# Nanobody swaps against Cmr5

The target is the CRISPR type III-B/RAMP module-associated protein Cmr5, from Chloroflexota.

Target sequence: MTEQYTRQQTLQQRRAAHAWACVEQVPASIQKKYGSLVRGLPALVQSDGLGQTLAFLKAKAGGNADKEHMVAYNHIADWVSTELQADGDLLTWLLGRSTADYRRATAEALAYLNWLKRFAEAKGWQEEGQ

Starting nanobody, numbered sequentially like the target: QVQLQESGGGLVQAGGSLRLSCAASGSIFSSDAMGWYRQAPGKEREFVATIFGLKIAKYADSVKGRFTISRDNAKNTVYLQMNSLKPEDTAVYYCAVGGLLPGDGTIKFEYWGQGTQVTVSS

Co-folded model of the target and the binder:
Amino acid sequence: MTEQYTRQQTLQQRRAAHAWACVEQVPASIQKKYGSLVRGLPALVQSDGLGQTLAFLKAKAGGNADKEHMVAYNHIADWVSTELQADGDLLTWLLGRSTADYRRATAEALAYLNWLKRFAEAKGWQEEGQ
Amino acid sequence: QVQLQESGGGLVQAGGSLRLSCAASGSIFSSDAMGWYRQAPGKEREFVATIFGLKIAKYADSVKGRFTISRDNAKNTVYLQMNSLKPEDTAVYYCAVGGLLPGDGTIKFEYWGQGTQVTVSS
Repeated sequence: MTEQYTRQQTLQQRRAAHAWACVEQVPASIQKKYGSLVRGLPALVQSDGLGQTLAFLKAKAGGNADKEHMVAYNHIADWVSTELQADGDLLTWLLGRSTADYRRATAEALAYLNWLKRFAEAKGWQEEGQ
Repeated sequence: QVQLQESGGGLVQAGGSLRLSCAASGSIFSSDAMGWYRQAPGKEREFVATIFGLKIAKYADSVKGRFTISRDNAKNTVYLQMNSLKPEDTAVYYCAVGGLLPGDGTIKFEYWGQGTQVTVSS
């Protein structure tokens, strides 16, 4: 008898599942750089805010979709945009949002980033000297 | 419970294109995986593509570069754009929904559609 999967998951389980799927797709050539980057992103969000952090990631990527900064941006944006039903680019979307939307986006980004950091740590992804 | 209805299959000549759609009803979370599998006569069901969230997609090597998976969360619908079709793509295409299992990181697809036939003539 085939048991039917019930799709009842906690929000934390859904964050973890999305983060794991994303981490599994990080190309080998940038895994150490990605790991070092995401380990520092929660603190950067807390110190500078989500909008400044997203702008930093885009600026450092310099239009290069394969750079770890853009890969991390896309992972954060996919989760946060899914949960907040944001259309288009997340950074642009945030510029016109209420304080409540901005706070909700920040809370989701931090909770999600904690999973990215944990999974990068579990895989041993860090640059030499970290 | 989730119910899945595929559409968009049909007969097409080699080199042609088709767009498959799969509408999901019932409870579905935006973070759930949606995917496409296919089965040719006498063969085992094989993976074609999956999507998590809005843009996190994975493809079988045999379709990479030709097929594109996407989803529209407002319509609870996943799409498979199939370009440059080959006779080898002939199969029944199944839509699936599932999630990552805690602790092992694999996708378990628990809900499946009834399938839509794609036939590519030479």

All structures and effects on binding here are computed predictions, not measurements.

## CDR1 and the base of CDR3

The first mutant has phenylalanine in place of Ser27, whose backbone hydrogen-bonds to the target's Arg7, and asparagine in place of Tyr111, which has no steady contact. It gains predicted affinity and becomes the best design so far. The backbone bond persists and Asn111 touches nothing steadily, so contacts do not explain the gain.

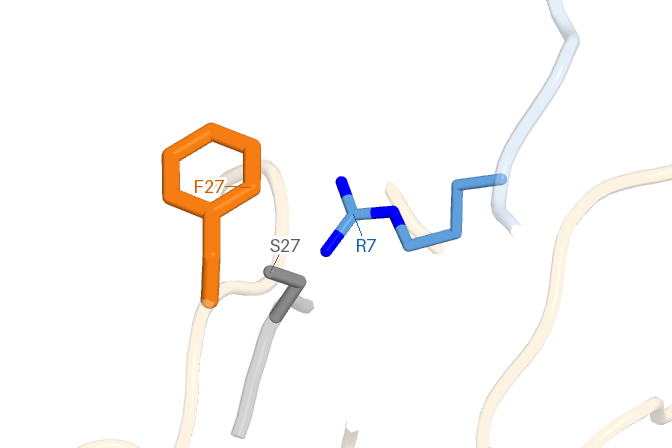
Phenylalanine in place of Ser27 near the target's Arg7, with the old side chain gray, the new one orange and the target blue. Each close-up shows one of several predicted models, with close polar atoms joined by dashes; some don't hold up in repeat predictions, and the text doesn't count them.

With tyrosine back in place of Asn111, binding is expected to stay level with the best design so far. Tyr111 only grazes the target's Arg7, suggesting that Phe27 supplied the earlier gain. Asn111 stays.

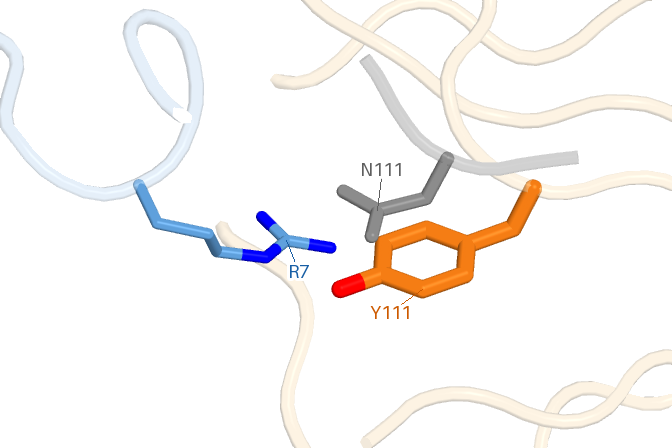
Tyrosine in place of Asn111, near the target's Arg7.

## Around the target's Gln25, Arg7 and Thr82

Next comes glutamine in place of CDR2's Ala57, which brushes the target's Gln25. The model estimates that this greatly diminishes binding. No reliable pose emerges, and the longer side chain may not suit the loop.

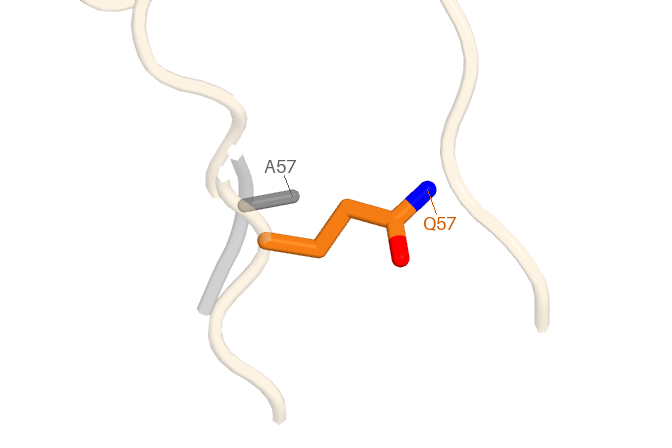
Glutamine in place of Ala57, with no target residue close enough to draw.

Another mutant puts leucine in place of Phe27, backbone-bonded to the target's Arg7, and asparagine in place of CDR3's Asp104, which lacks a steady partner. Its predicted hold is far looser. The binder has no dependable placement, and either swap could be responsible.

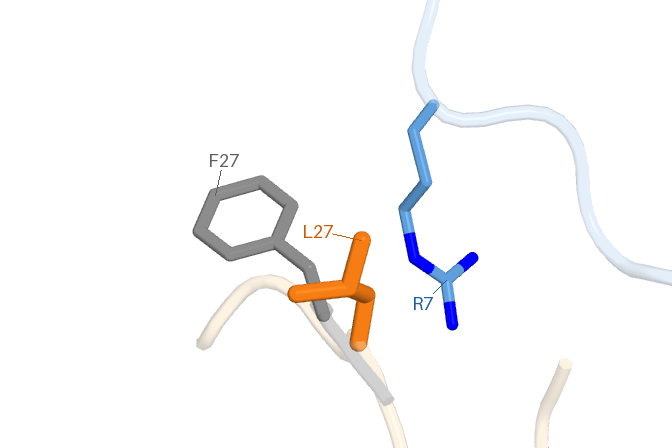
Leucine in place of Phe27, near the target's Arg7.

Threonine in place of Ser30, which rests on the target's Thr82, comes with tyrosine in place of Asp32, which forms a salt bridge with the target's Arg7. This mutant loses much of its predicted affinity. Its pose is uncertain; losing the charge pair is a plausible cause, but the swaps cannot be separated.

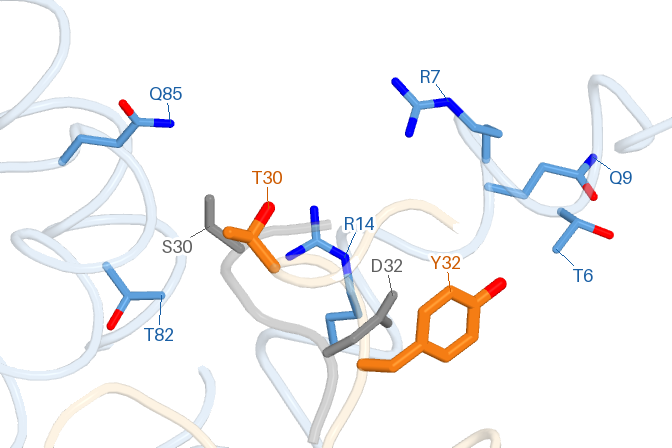
Threonine in place of Ser30 and tyrosine in place of Asp32, with target residues including Arg7, Arg14 and Thr82.

## CDR2 beside the target's Asp78

With arginine in place of Lys55, whose backbone bonds to the target's Asp78, binding is expected to fall sharply. The model finds no convincing pose. The positive charge is preserved, so arginine's broader tip may be the problem.

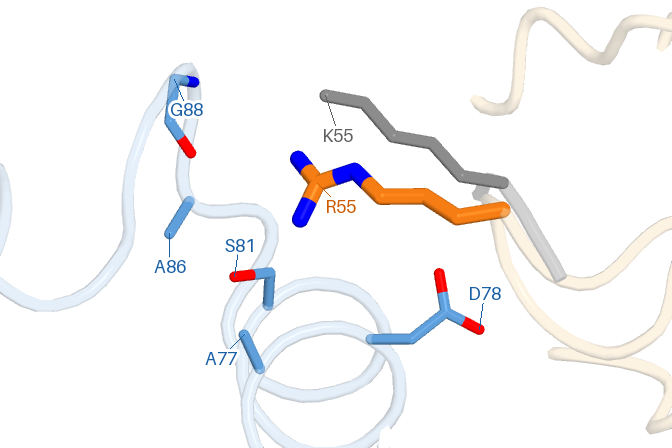
Arginine in place of Lys55, overlaid on the earlier pose near the target's Ala77, Asp78 and Ser81.

The next swap is asparagine in place of Ile56, which lies against the target's Cys22 and Asp78. The model estimates much weaker binding. The complex is poorly defined, probably because a small polar amide cannot replace isoleucine's hydrophobic packing.

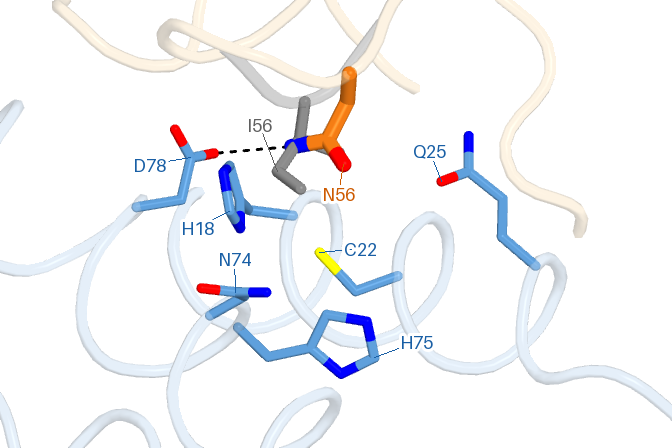
Asparagine in place of Ile56, with target residues including His18, Cys22 and Asp78.

## CDR1 and CDR3 contacts

Leucine in place of Ser30 changes the side chain resting on the target's Thr82. The predicted hold is far looser. No trustworthy pose results, perhaps because leucine is too bulky here.

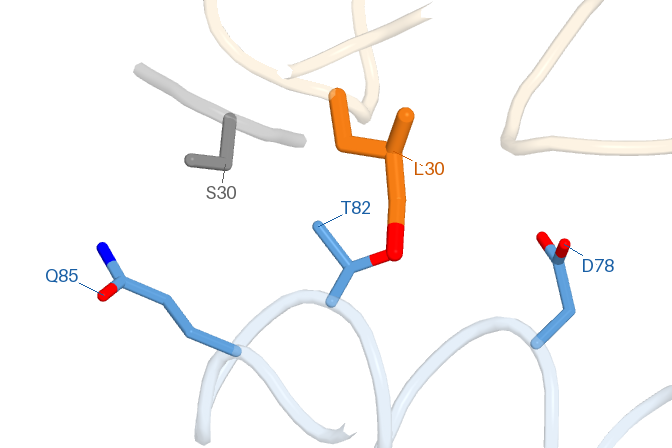
Leucine in place of Ser30, near the target's Asp78, Thr82 and Gln85.

Arginine in place of Asp32 reverses the charge paired with the target's Arg7. The mutant suffers a large loss of predicted affinity. It finds no settled position, consistent with repulsion from the target's Arg7 and Arg14.

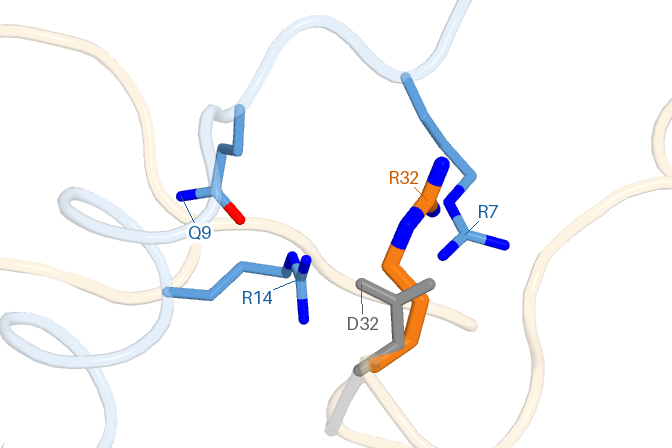
Arginine in place of Asp32, overlaid on the earlier pose near the target's Arg7, Gln9 and Arg14.

CDR3's Leu100 sits against the target's Ala17 and bonds through its backbone to the target's Gln9. With proline in its place, binding is expected to drop steeply. The pose is unresolved. Proline lacks a backbone NH and restricts the loop, either of which could disrupt these contacts.

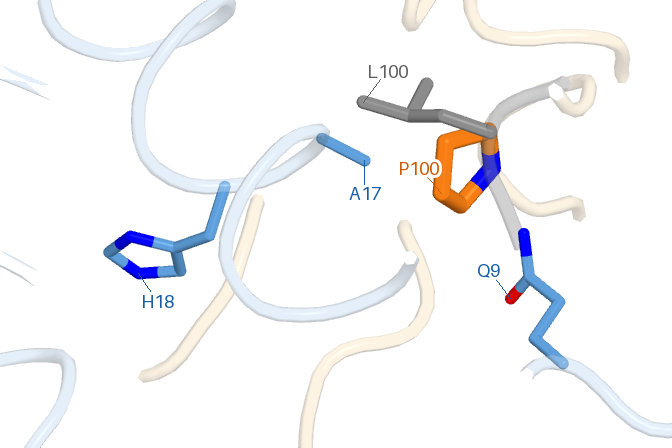
Proline in place of Leu100, near the target's Gln9, Ala17 and His18.

The following mutant has proline in place of Ser30, again at the contact with the target's Thr82. The model estimates a large boost in binding, making this the best design so far. The binder shifts, and Pro30 meets the target's Gln85. Asp32 gains packing and a salt bridge with the target's Arg14, and Phe52 reaches the target's Ala17, while Phe27 loses its backbone bond. The compact ring may hold CDR1 in a favorable shape that leucine does not impose.

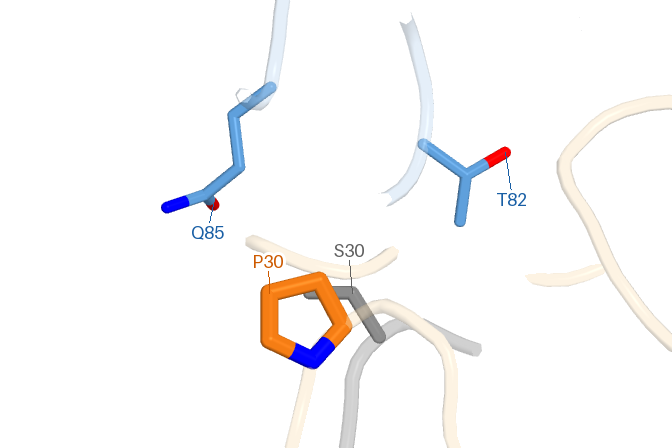
Proline in place of Ser30, near the target's Thr82 and Gln85.

## Across the target's helices

Leucine in place of CDR2's Phe52 removes a ring that covers the target's Ala17, His18 and Ala21. The predicted hold is much looser. Leu52 reaches only His18, and the binder shifts, recovering older Phe27 and Leu100 contacts but losing Pro30's packing and Asp32's contacts with the target's Arg14. The broad ring seems necessary to span this patch, whose alanines offer little bulk.

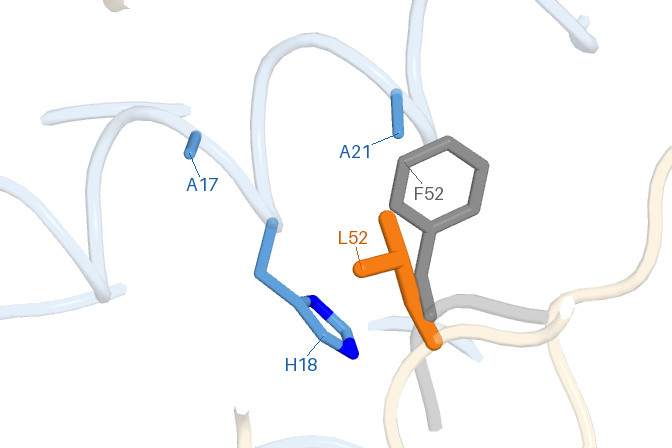
Leucine in place of Phe52, near the target's Ala17, His18 and Ala21.

Next is leucine in place of CDR3's Pro102, which has no steady contact. The mutant gains substantial predicted affinity and becomes the best design so far. Leu102 has no steady partner either, and as the pose shifts, the binder's Asp32 and Ile107 stop packing on the target's Arg14 and Ala17, respectively. Contacts do not explain the gain; removing proline may let CDR3 settle differently.

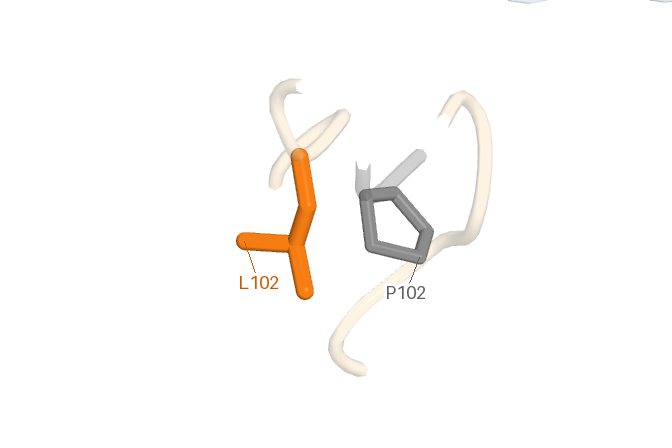
Leucine in place of Pro102, with no target residue close enough to draw.

Asparagine in place of Ile56 is tried again, now that isoleucine lies against the target's His18, Cys22 and Asp78 and is backbone-bonded to the last. Binding is expected to decrease greatly. Asn56 trades all this for a hydrogen bond to the target's Gln25, and the binder's Leu54 leaves the target's Ser81. One polar bond apparently cannot repay the lost packing.

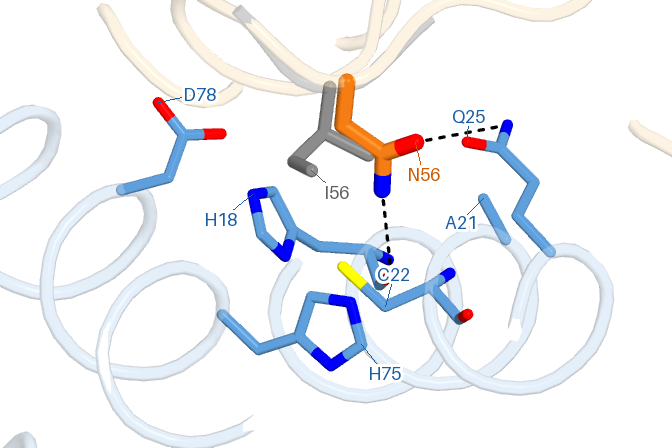
Asparagine in place of Ile56, with target residues including Cys22, Gln25 and Asp78.

One mutant combines leucine in place of that same Ile56 with tryptophan in place of Phe29, which leans on the target's Arg14. The model estimates greatly diminished binding. Trp29 still meets Arg14, and Leu56 keeps the backbone bond while its packing moves from the target's Asp78 to Ala21. Either change of shape could be responsible.

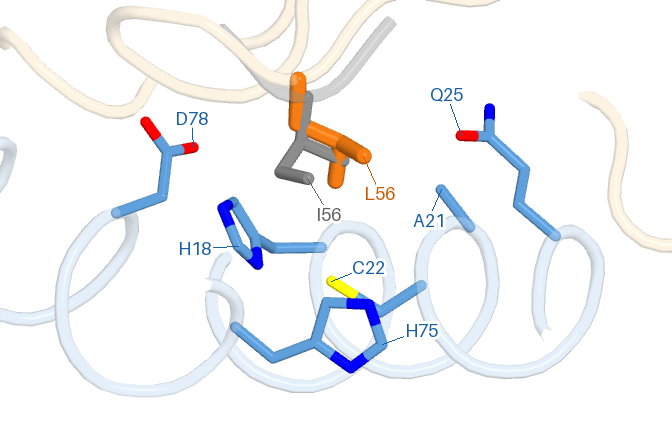
Leucine in place of Ile56, with target residues including His18, Ala21, Cys22 and Asp78.

Ser31 hydrogen-bonds to the target's Arg14 and Glu83 and rests on its Trp79, while Leu100 now only skims the target's Thr6 and Gln13. With aspartate in place of Ser31 and glutamine in place of Leu100, the predicted hold is far looser. Asp31 forms a salt bridge with Arg14 but sits close to the like-charged Glu83, and Gln100 grazes only Gln13. The pose shifts, costing Pro30's packing and the salt bridge between the binder's Lys58 and the target's Glu24. Repulsion is a likely contributor, though neither swap is isolated.

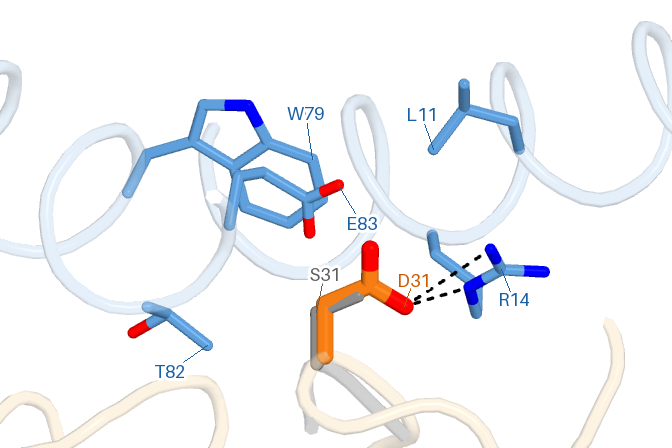
Aspartate in place of Ser31, with target residues including Arg14, Trp79 and Glu83.

Histidine in place of Phe29, on the target's Arg14, accompanies glycine in place of the lightly touching Leu100. This mutant loses predicted affinity. His29 still meets Arg14, while Gly100 has no steady contact. Weaker stacking against arginine or a floppier CDR3 could account for it.

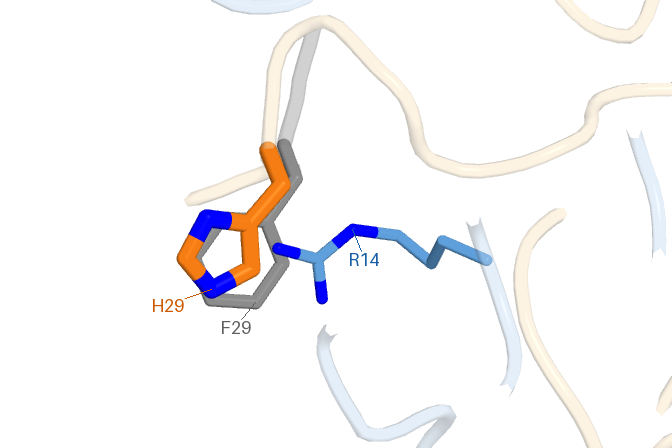
Histidine in place of Phe29, near the target's Arg14.

CDR2's Gly53 lightly touches the target's His18, Asp78 and Thr82. With alanine in its place, binding is expected to decrease. Ala53 packs on Thr82, and the binder's Pro30, Lys55 and Ile56 gain contacts, but Leu54 loses its packing on the target's Ser81 and its backbone bond to Thr82. The added methyl probably nudges the loop out of position.

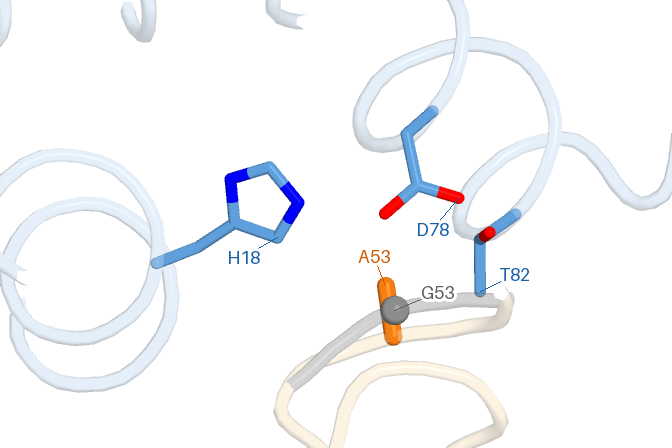
Alanine in place of Gly53, near the target's His18, Asp78 and Thr82.

## What the target asks of a binder

The best design overall carries Phe27, Pro30, Leu102 and Asn111. It has a confidently modelled interface and far stronger predicted binding than the start.

Final sequence: QVQLQESGGGLVQAGGSLRLSCAASGFIFPSDAMGWYRQAPGKEREFVATIFGLKIAKYADSVKGRFTISRDNAKNTVYLQMNSLKPEDTAVYYCAVGGLLLGDGTIKFENWGQGTQVTVSS

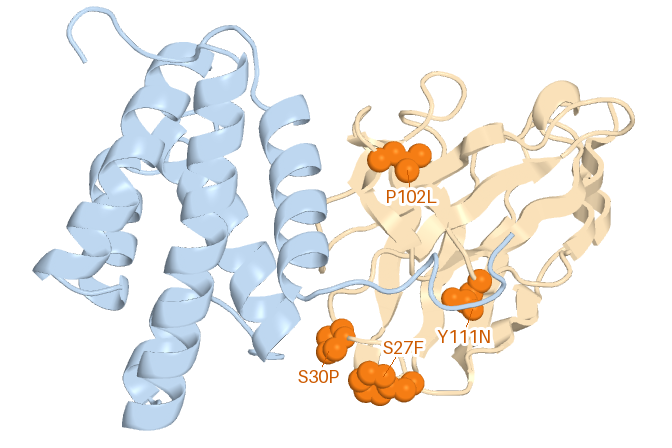
The final complex, with the target pale blue, the binder pale orange and the changed side chains as orange spheres.

The predictions favor a close-fitting CDR2: aromatic Phe52 across the target's Ala17, His18 and Ala21, tiny Gly53, and hydrophobic Ile56 against the target's His18, Cys22 and Asp78. The backbone of binder residues 54 to 57 bonds to the target's Asp78, Thr82 and Gln25, and positive Lys58 pairs with the target's Glu24.

In CDR1, they favor Phe29 on the target's Arg14, rigid Pro30 at its Gln85, and small, neutral Ser31 between its oppositely charged Arg14 and Glu83. In CDR3, Gly99 bonds to the target's Gln9, Leu101 covers its Ala16 and Ala17, and Glu110 lies against its Arg7. Phe27 and Leu102 appear to help indirectly.

The predictions argue against leucine at binder position 30, positive charge at 32, a smaller side chain at 52, a polar one at 56 and proline at 100. They also disfavor added bulk at 53, 55 or 57, even where it creates new contacts.